# Nanobody substitutions against a SnoaL-like domain-containing protein

The target is a SnoaL-like domain-containing protein from the Burkholderia cepacia complex.

Target sequence: MSEQDNVQLVQQAYAAFGRADIDGILQTLSDSIDWFIPGPADVVPFVGRRQGRQEVAAFFTALASTQTAERFEPLEFIASGNRVVVLGTQRWRVHSTGRTYEDDWVHVATIEGGKIATFAEYHDTAAEAAAHRQ

Starting nanobody, numbered sequentially along the chain: QVQLQESGGGLVQAGGSLRLSCAASGSTSSIRFMGWYRQAPGKEREQVAGILKSGLLLYADSVKGRFTISRDNDTVYLQMNSLKPEDTAVYYCAAIARDPRLPFGLIAYWGQGTQVTVSS

A model of the two together, with the target as the first chain:
């Protein structure tokens, strides 16, 4: 697949995210997806490493029940080989504390067989953890 | 707006069974996920089981093989078999539905909770 095709696949995943289509997001993922969300698991309930579409679905339901996005914007897509790196911004409100956080994020995806095979997020986990702490 | 009505909780001896039900009403076409969460005293609320709009099933490791979630129209059921004292908790039905006003436009609706008590 071309780098353009890889970017389009990742853009498809964000489009599904924007319309709250969890099943549509899962359709962009490999059955054996390796999914990593950083942060301290004792403070932020949805972080950690997950394997497979079912565990990723559980991630999105945990995210939705824990915090609400006020802003989420992918801004720049950088493709090289089978990898797509996305730079973006976000602002979230944490339900349990009423606090908000905002930061810049980076998503790193690898594409294999026309599906996202690995996904990792990088961002200000200290800001997120501070918003979750009681 | 989605409203959830739970039923089926109660007291049961270890090894017994209960069936919970949760009926959704209102804007049910916006629902992307329905499921069950539980919270024991002094513990965090945890996801027990769920079903996506597509029919994909989710289960916590602690209940796999003992609990079965199913759906009939806008009603979900949780069949709980081989119950253990550690299953004692308030069980909450949840629906996660689209809210088109938001960038990640999912919003959670919660039932009132139903007590499940498993005696040894």
């Amino acid at each position: 697949m071309s780098e353009q095709d890889n970017v389009q696949l990742v853009q498809q995943a964000y489009a599904a995210f924007g319309r709250a289509d969890i099943d549509g997001i899962l359709q962009t993922l490999s059955d054996s997806i390796d999914w990593f969300i950083p942060g301290p698991a004792d403070v932020v309930p949805f972080v950690g490493r997950r394997q497979g579409r079912q565990e990723v679905a559980a991630f999105f339901t945990a995210l939705a029940s824990t915090q609400t996005a006020e802003r989420f914007e992918p801004l720049e897509f950088i493709a090289s080989g089978n990898r797509v790196v996305v730079l973006g911004t976000q602002r979230w409100r944490v339900h349990s504390t009423g606090r908000t956080y905002e930061d810049d994020w980076v998503h790193v995806a690898t594409i294999e067989g026309g599906k996202i095979a690995t996904f990792a997020e990088y961002h200000d986990t200290a800001a997120e953890a501070a918003a979750h702490r009681q | 707006q989605v409203q959830l009505q739970e039923s089926g909780g109660g007291l049961v001896q270890a090894g017994g069974s209960l069936r919970l039900s949760c009926a959704a009403s209102g804007s049910t076409s916006s629902i992307r996920f329905m499921g069950w969460y539980r919270q024991a005293p002094g513990k965090e609320r945890e996801q027990v089981a769920g079903i996506l709009k597509s029919g994909l099933l989710l289960y916590a490791d602690s209940v796999k093989g003992r609990f079965t979630i199913s759906r009939d129209n806008d009603t979900v059921y949780l069949q709980m078999n081989s119950l253990k004292p550690e299953d004692t908790a308030v069980y909450y039905c949840a629906a996660i539905a689209r809210d088109p006003r938001l960038p990640f436009g999912l919003i959670a609706y919660w039932g009132q909770g139903t007590q499940v008590t498993v005696s040894s």

All structures and outcomes here are computed predictions, not laboratory measurements.

## R98Q/L102E

Carrying R98Q/L102E, the binder is predicted to bind less well than the starting design, our first baseline. In CDR3, Q98 still rests against target R19 and A20, but E102 gives up leucine's contact with target T68 and only grazes A69. Trading hydrophobic contact for an unpartnered charge may be the cost.

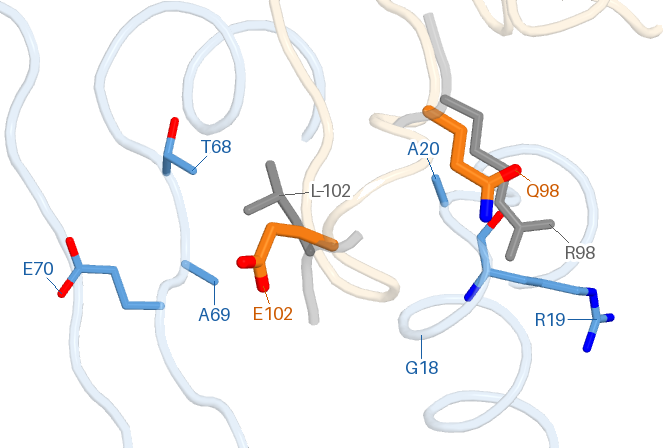
R98Q/L102E near target R19, A20, T68 and A69, with old side chains gray, new ones orange and target residues blue. Each close-up shows one of several predicted models, with close polar atoms joined by dashes; only those that persist from model to model count as bonds in the text.

## I96Q/F104V

The I96Q/F104V variant seems, in the model, to bind less strongly than the baseline. Q96 keeps its contacts and adds a hydrogen bond to the backbone of target T61. The smaller V104 touches target F17, G18 and F72 but loses phenylalanine's reach to F60, L63, A64 and W92, which probably outweighs that bond.

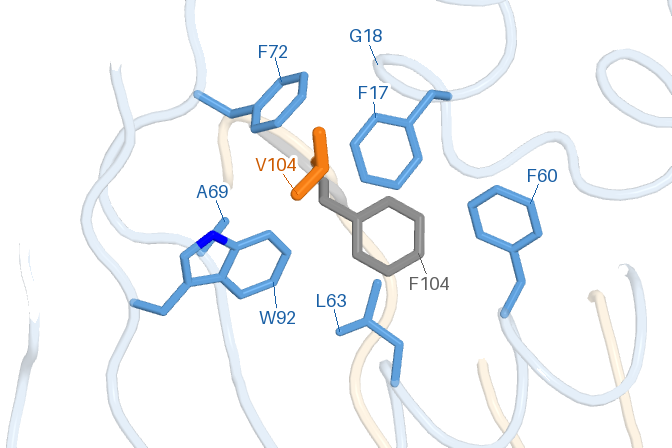
F104V with target F17, F60, L63, F72 and W92.

## L52Y/S54R/R98G

With L52Y/S54R/R98G, the binder is expected to hold the target far less firmly. In CDR2, Y52 extends to target L26 and A57, while R54 trades serine's hydrogen bonds to target D23 for a salt bridge with D21, close to the like-charged R19. G98 has no side chain to cover target R19 and A20. Either loss could matter.

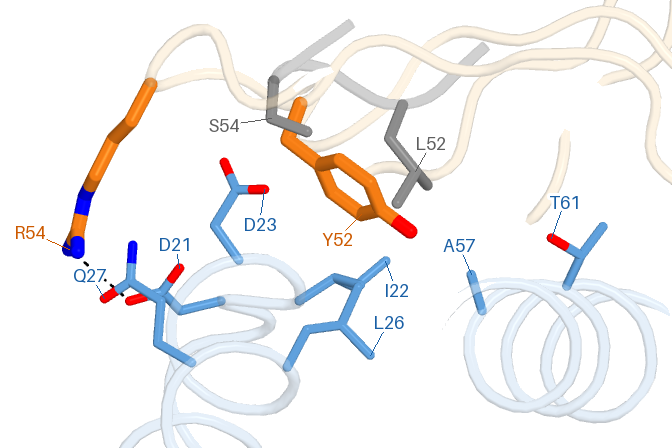
L52Y/S54R with target D21, I22, D23 and L26.

## L52Y/K53R/L56A

Predicted binding is severely impaired by L52Y/K53R/L56A. The candidate has no reliable placement, so its contacts cannot be read. In the baseline, L52 lies against target I22 and D23, K53 grazes D23, and L56 meets target Q54. Crowding at 52 and lost packing at 56 are plausible suspects.

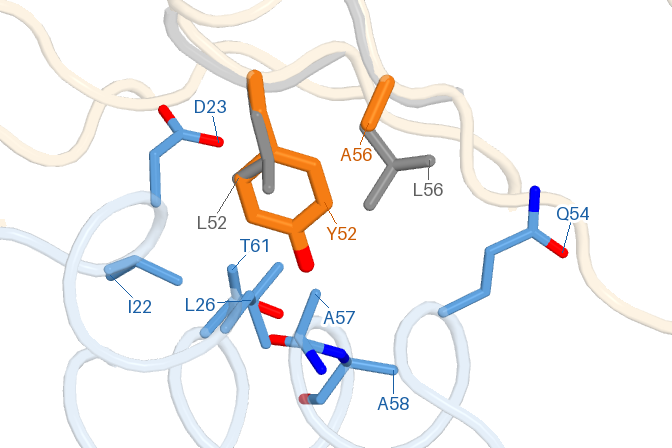
L52Y/L56A laid onto the earlier design's pose, with target I22, D23 and Q54.

## L57N/I96N/L106F

L57N/I96N/L106F appears to bind far less strongly in the prediction. N57 keeps its backbone hydrogen bond to target Q54, and F106 retains leucine's partners. N96 replaces packing on target T61 and A64 with hydrogen bonds to T61 and S65, perhaps a poor exchange, since burying an amide means stripping away water. Binder R32 and L56 also lose contacts.

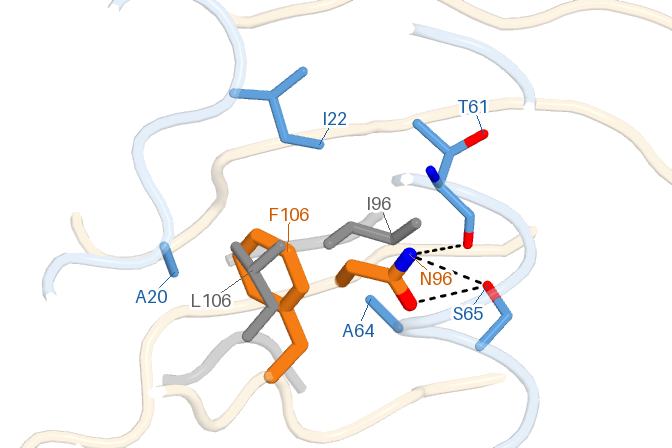
L106F/I96N with target A20, I22, T61, A64 and S65.

## R98F/L102R/L106M

With R98F/L102R/L106M, the modelled grip is firmer, and this candidate becomes the baseline. F98 covers target R19 and A20 as arginine did, without putting like charges together. The flexible M106 leaves target I22 but reaches F17, while R102 only brushes T68 and A69. Better nonpolar packing is a reasonable explanation, though the three substitutions are not separated here.

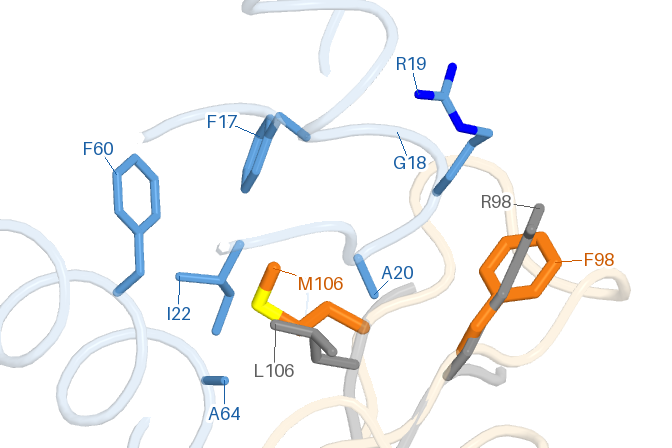
L106M/R98F with target F17, R19, A20 and A64.

## K53R/M106L

Carrying K53R/M106L, the binder has lower predicted affinity than the new baseline. R53 hardly meets target D23, just like the lysine. L106 keeps target A20 and A64 but loses F17, and small gains elsewhere do not compensate. That suggests reaching F17 is useful.

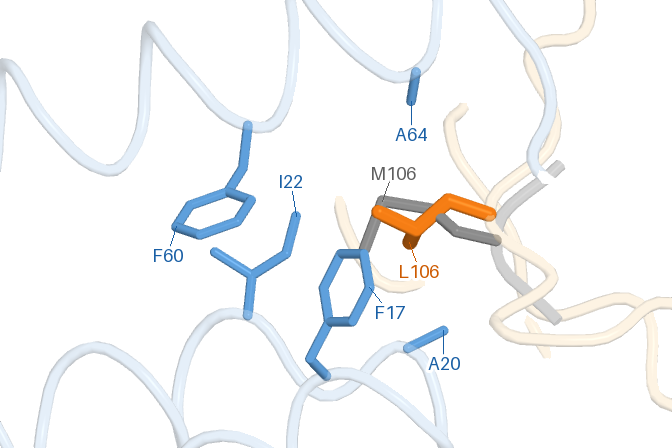
M106L with target F17, A20 and A64.

## I96F/F98H/F104Y

The I96F/F98H/F104Y variant is computed to bind about as strongly as the baseline, which stays. F96 shifts from target T61 toward S65, and H98 still covers R19 and A20. Y104 only skims target G18 and A69, whereas F104 lay against both, plus F17 and F72. Binder M106 loses F17 too. The contacts do not explain the tie.

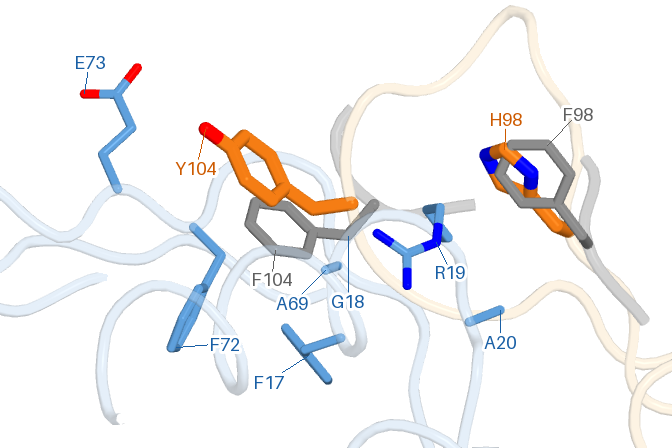
F104Y/F98H with target F17, G18, R19, A20, A69 and F72.

## F98R/M106F

With F98R/M106F, the binder should hold the target about as firmly, according to the model, so neither is kept. R98 meets the same target residues as F98, while F106 retains F17, A20 and A64 and adds I22. Phenylalanine therefore seems workable at 106, though opposing effects could be cancelling.

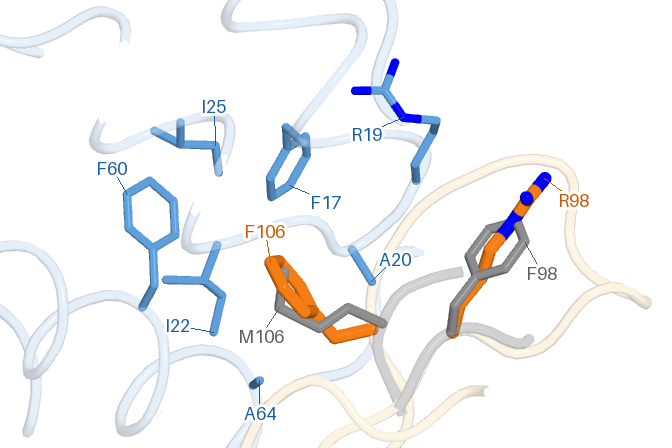
M106F/F98R with target F17, R19, A20, I22 and A64.

## R32Y/F33W/L58I

R32Y/F33W/L58I leaves predicted binding greatly impaired. In CDR1, Y32 loses arginine's hydrogen bond to the backbone of target R19 but touches A20 and D21, and W33 stays on T61. I58 keeps target A57 while losing Q54 and A58, and binder L56 also leaves Q54. Extra bulk at 33 or the weakened CDR2 packing may be responsible.

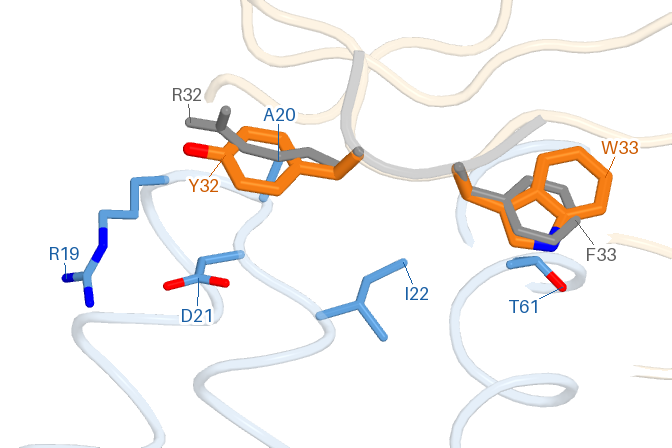
R32Y/F33W with target R19, A20, D21 and T61.

## L52W/M106L/A108E

Computationally, L52W/M106L/A108E seems to bind far less strongly, and no dependable arrangement of the complex emerges. Tryptophan may be too large for leucine's place against target I22 and D23. However, the candidate also replaces the methionine that reached F17 and adds a charge where alanine skimmed target A64 and S65.

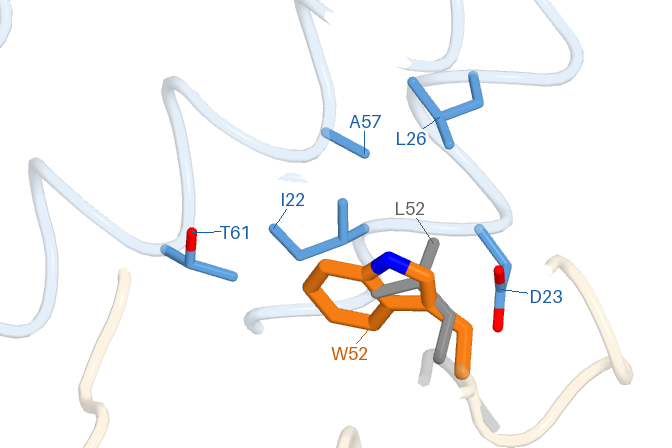
L52W with target I22, D23, L26 and A57.

## S54Q/L57F/A97L

With S54Q/L57F/A97L, the predicted hold is much weaker. Binder Q54 keeps the backbone hydrogen bond to target D23 but loses the one from serine's side chain, whose short hydroxyl probably suits this acid better. F57 and L97 add no contacts, and binder L56 slips off target Q54.

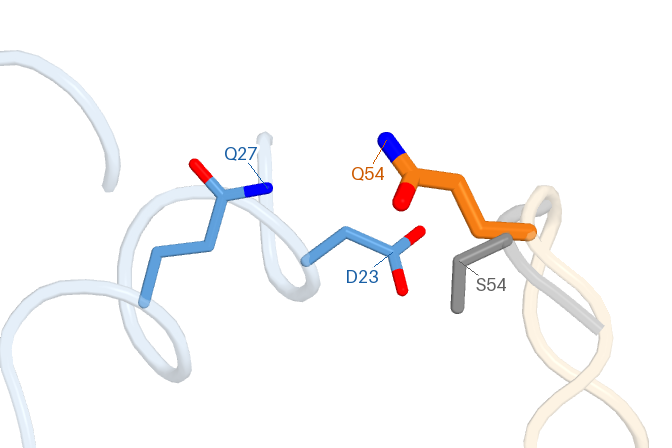
S54Q with target D23 and Q27.

## R32N/F98L

Carrying R32N/F98L, the binder is essentially unchanged in predicted binding, and the baseline stands. N32 hydrogen-bonds to the backbone of target A20 instead of R19, and L98 covers R19 and A20 as phenylalanine did. Apparently neither an arginine at 32 nor a ring at 98 is essential.

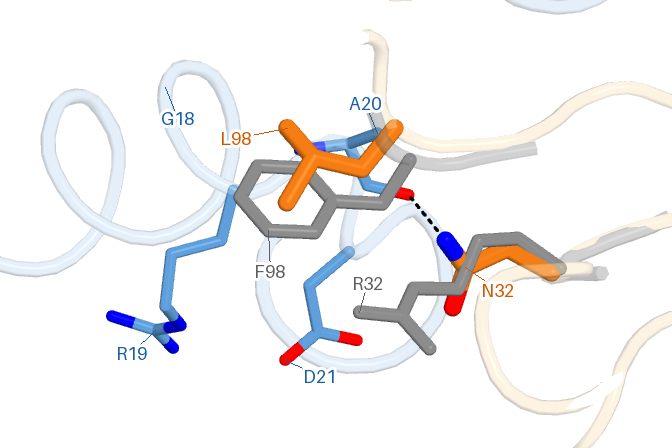
F98L/R32N with target R19, A20 and D21.

## F98K/M106L/I107A

The F98K/M106L/I107A variant looks weaker than the baseline in the model. K98 keeps its contacts but brings a positive charge beside target R19, and A107 loses isoleucine's faint touch on T68. Binder R102 also approaches the like-charged target R93. L106 again misses target F17, a possible shared cause with K53R/M106L.

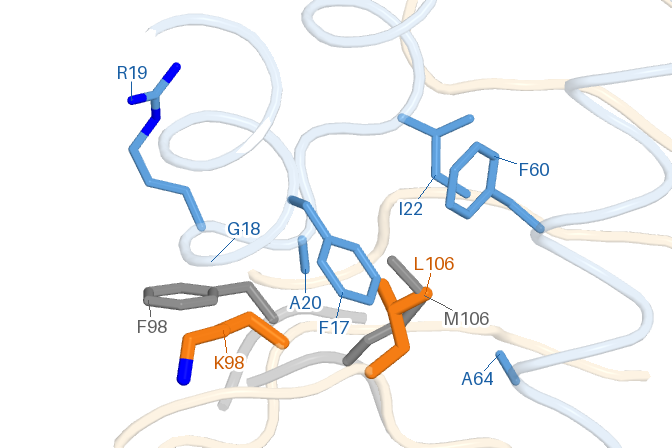
M106L/F98K with target F17, R19, A20 and A64.

## R32Q/R101S

With R32Q/R101S, the binder is predicted to hold the target more firmly, so both carry forward into a new baseline. Q32 gives up the hydrogen bond to target R19's backbone and nestles against A20 and D21. Position 101 has no stable target contact before or after. Less positive charge or a change in CDR3's shape might help, but the contacts do not settle it.

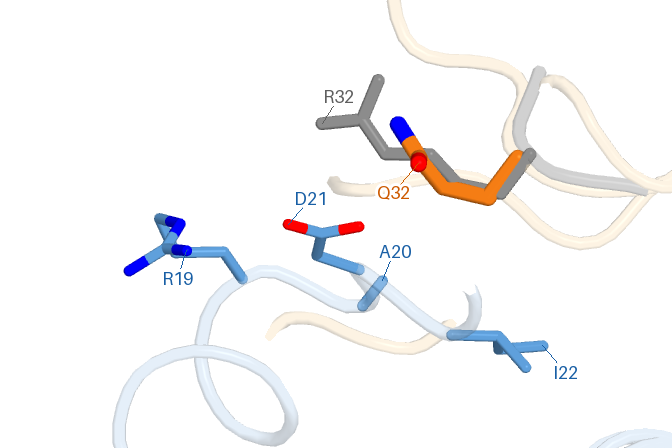
R32Q with target R19, A20 and D21.

## F33W/S54R/I96A

F33W/S54R/I96A sharply impairs predicted binding relative to that baseline. W33 remains on target T61. R54 forms a salt bridge with target D21 but loses serine's side-chain hydrogen bond to D23. The small A96 barely reaches target I22 and T61 and leaves A64, probably opening a gap. Binder Q32 also loses target D21, and M106 loses F17.

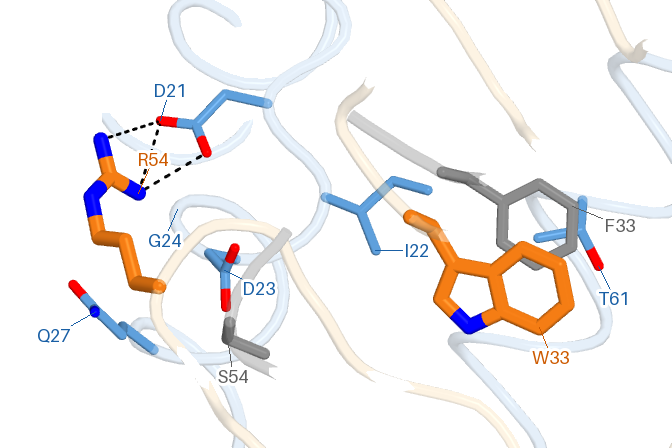
S54R/F33W with target D21, D23 and T61.

## What this target wants from a binder

The best design is R32Q/R98F/R101S/L102R/L106M, with a confidently modelled interface and far stronger predicted binding than the start.

Final sequence: QVQLQESGGGLVQAGGSLRLSCAASGSTSSIQFMGWYRQAPGKEREQVAGILKSGLLLYADSVKGRFTISRDNDTVYLQMNSLKPEDTAVYYCAAIAFDPSRPFGMIAYWGQGTQVTVSS

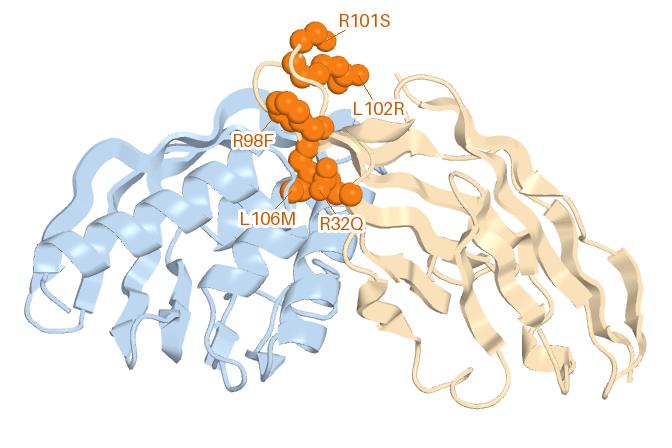
The final complex, target pale blue and binder pale orange, with side chains that differ from the start as orange spheres.

The predictions favor a largely hydrophobic CDR3: I96 on target T61 and A64, a ring at 104 near F17 and F72, and a residue at 106 that can reach F17, as methionine does and phenylalanine can. Position 98, over target R19 and A20, is more forgiving, with phenylalanine in the best design.

In CDR2, they favor L52 against target I22 and D23, a small S54 hydrogen-bonding to D23, and L58 along target Q54, A57 and A58, beside the backbone bond from L57 to Q54. A neutral amide suits binder position 32, while F33 and framework Q47 meet target T61, and framework Y37 and W110 meet S65.

The predictions disfavor aromatics at 52, longer side chains at 54, tryptophan at 33, small or polar residues at 96, valine at 104 and a return to leucine at 106. Each appears only alongside other substitutions, so treat these as patterns rather than isolated effects.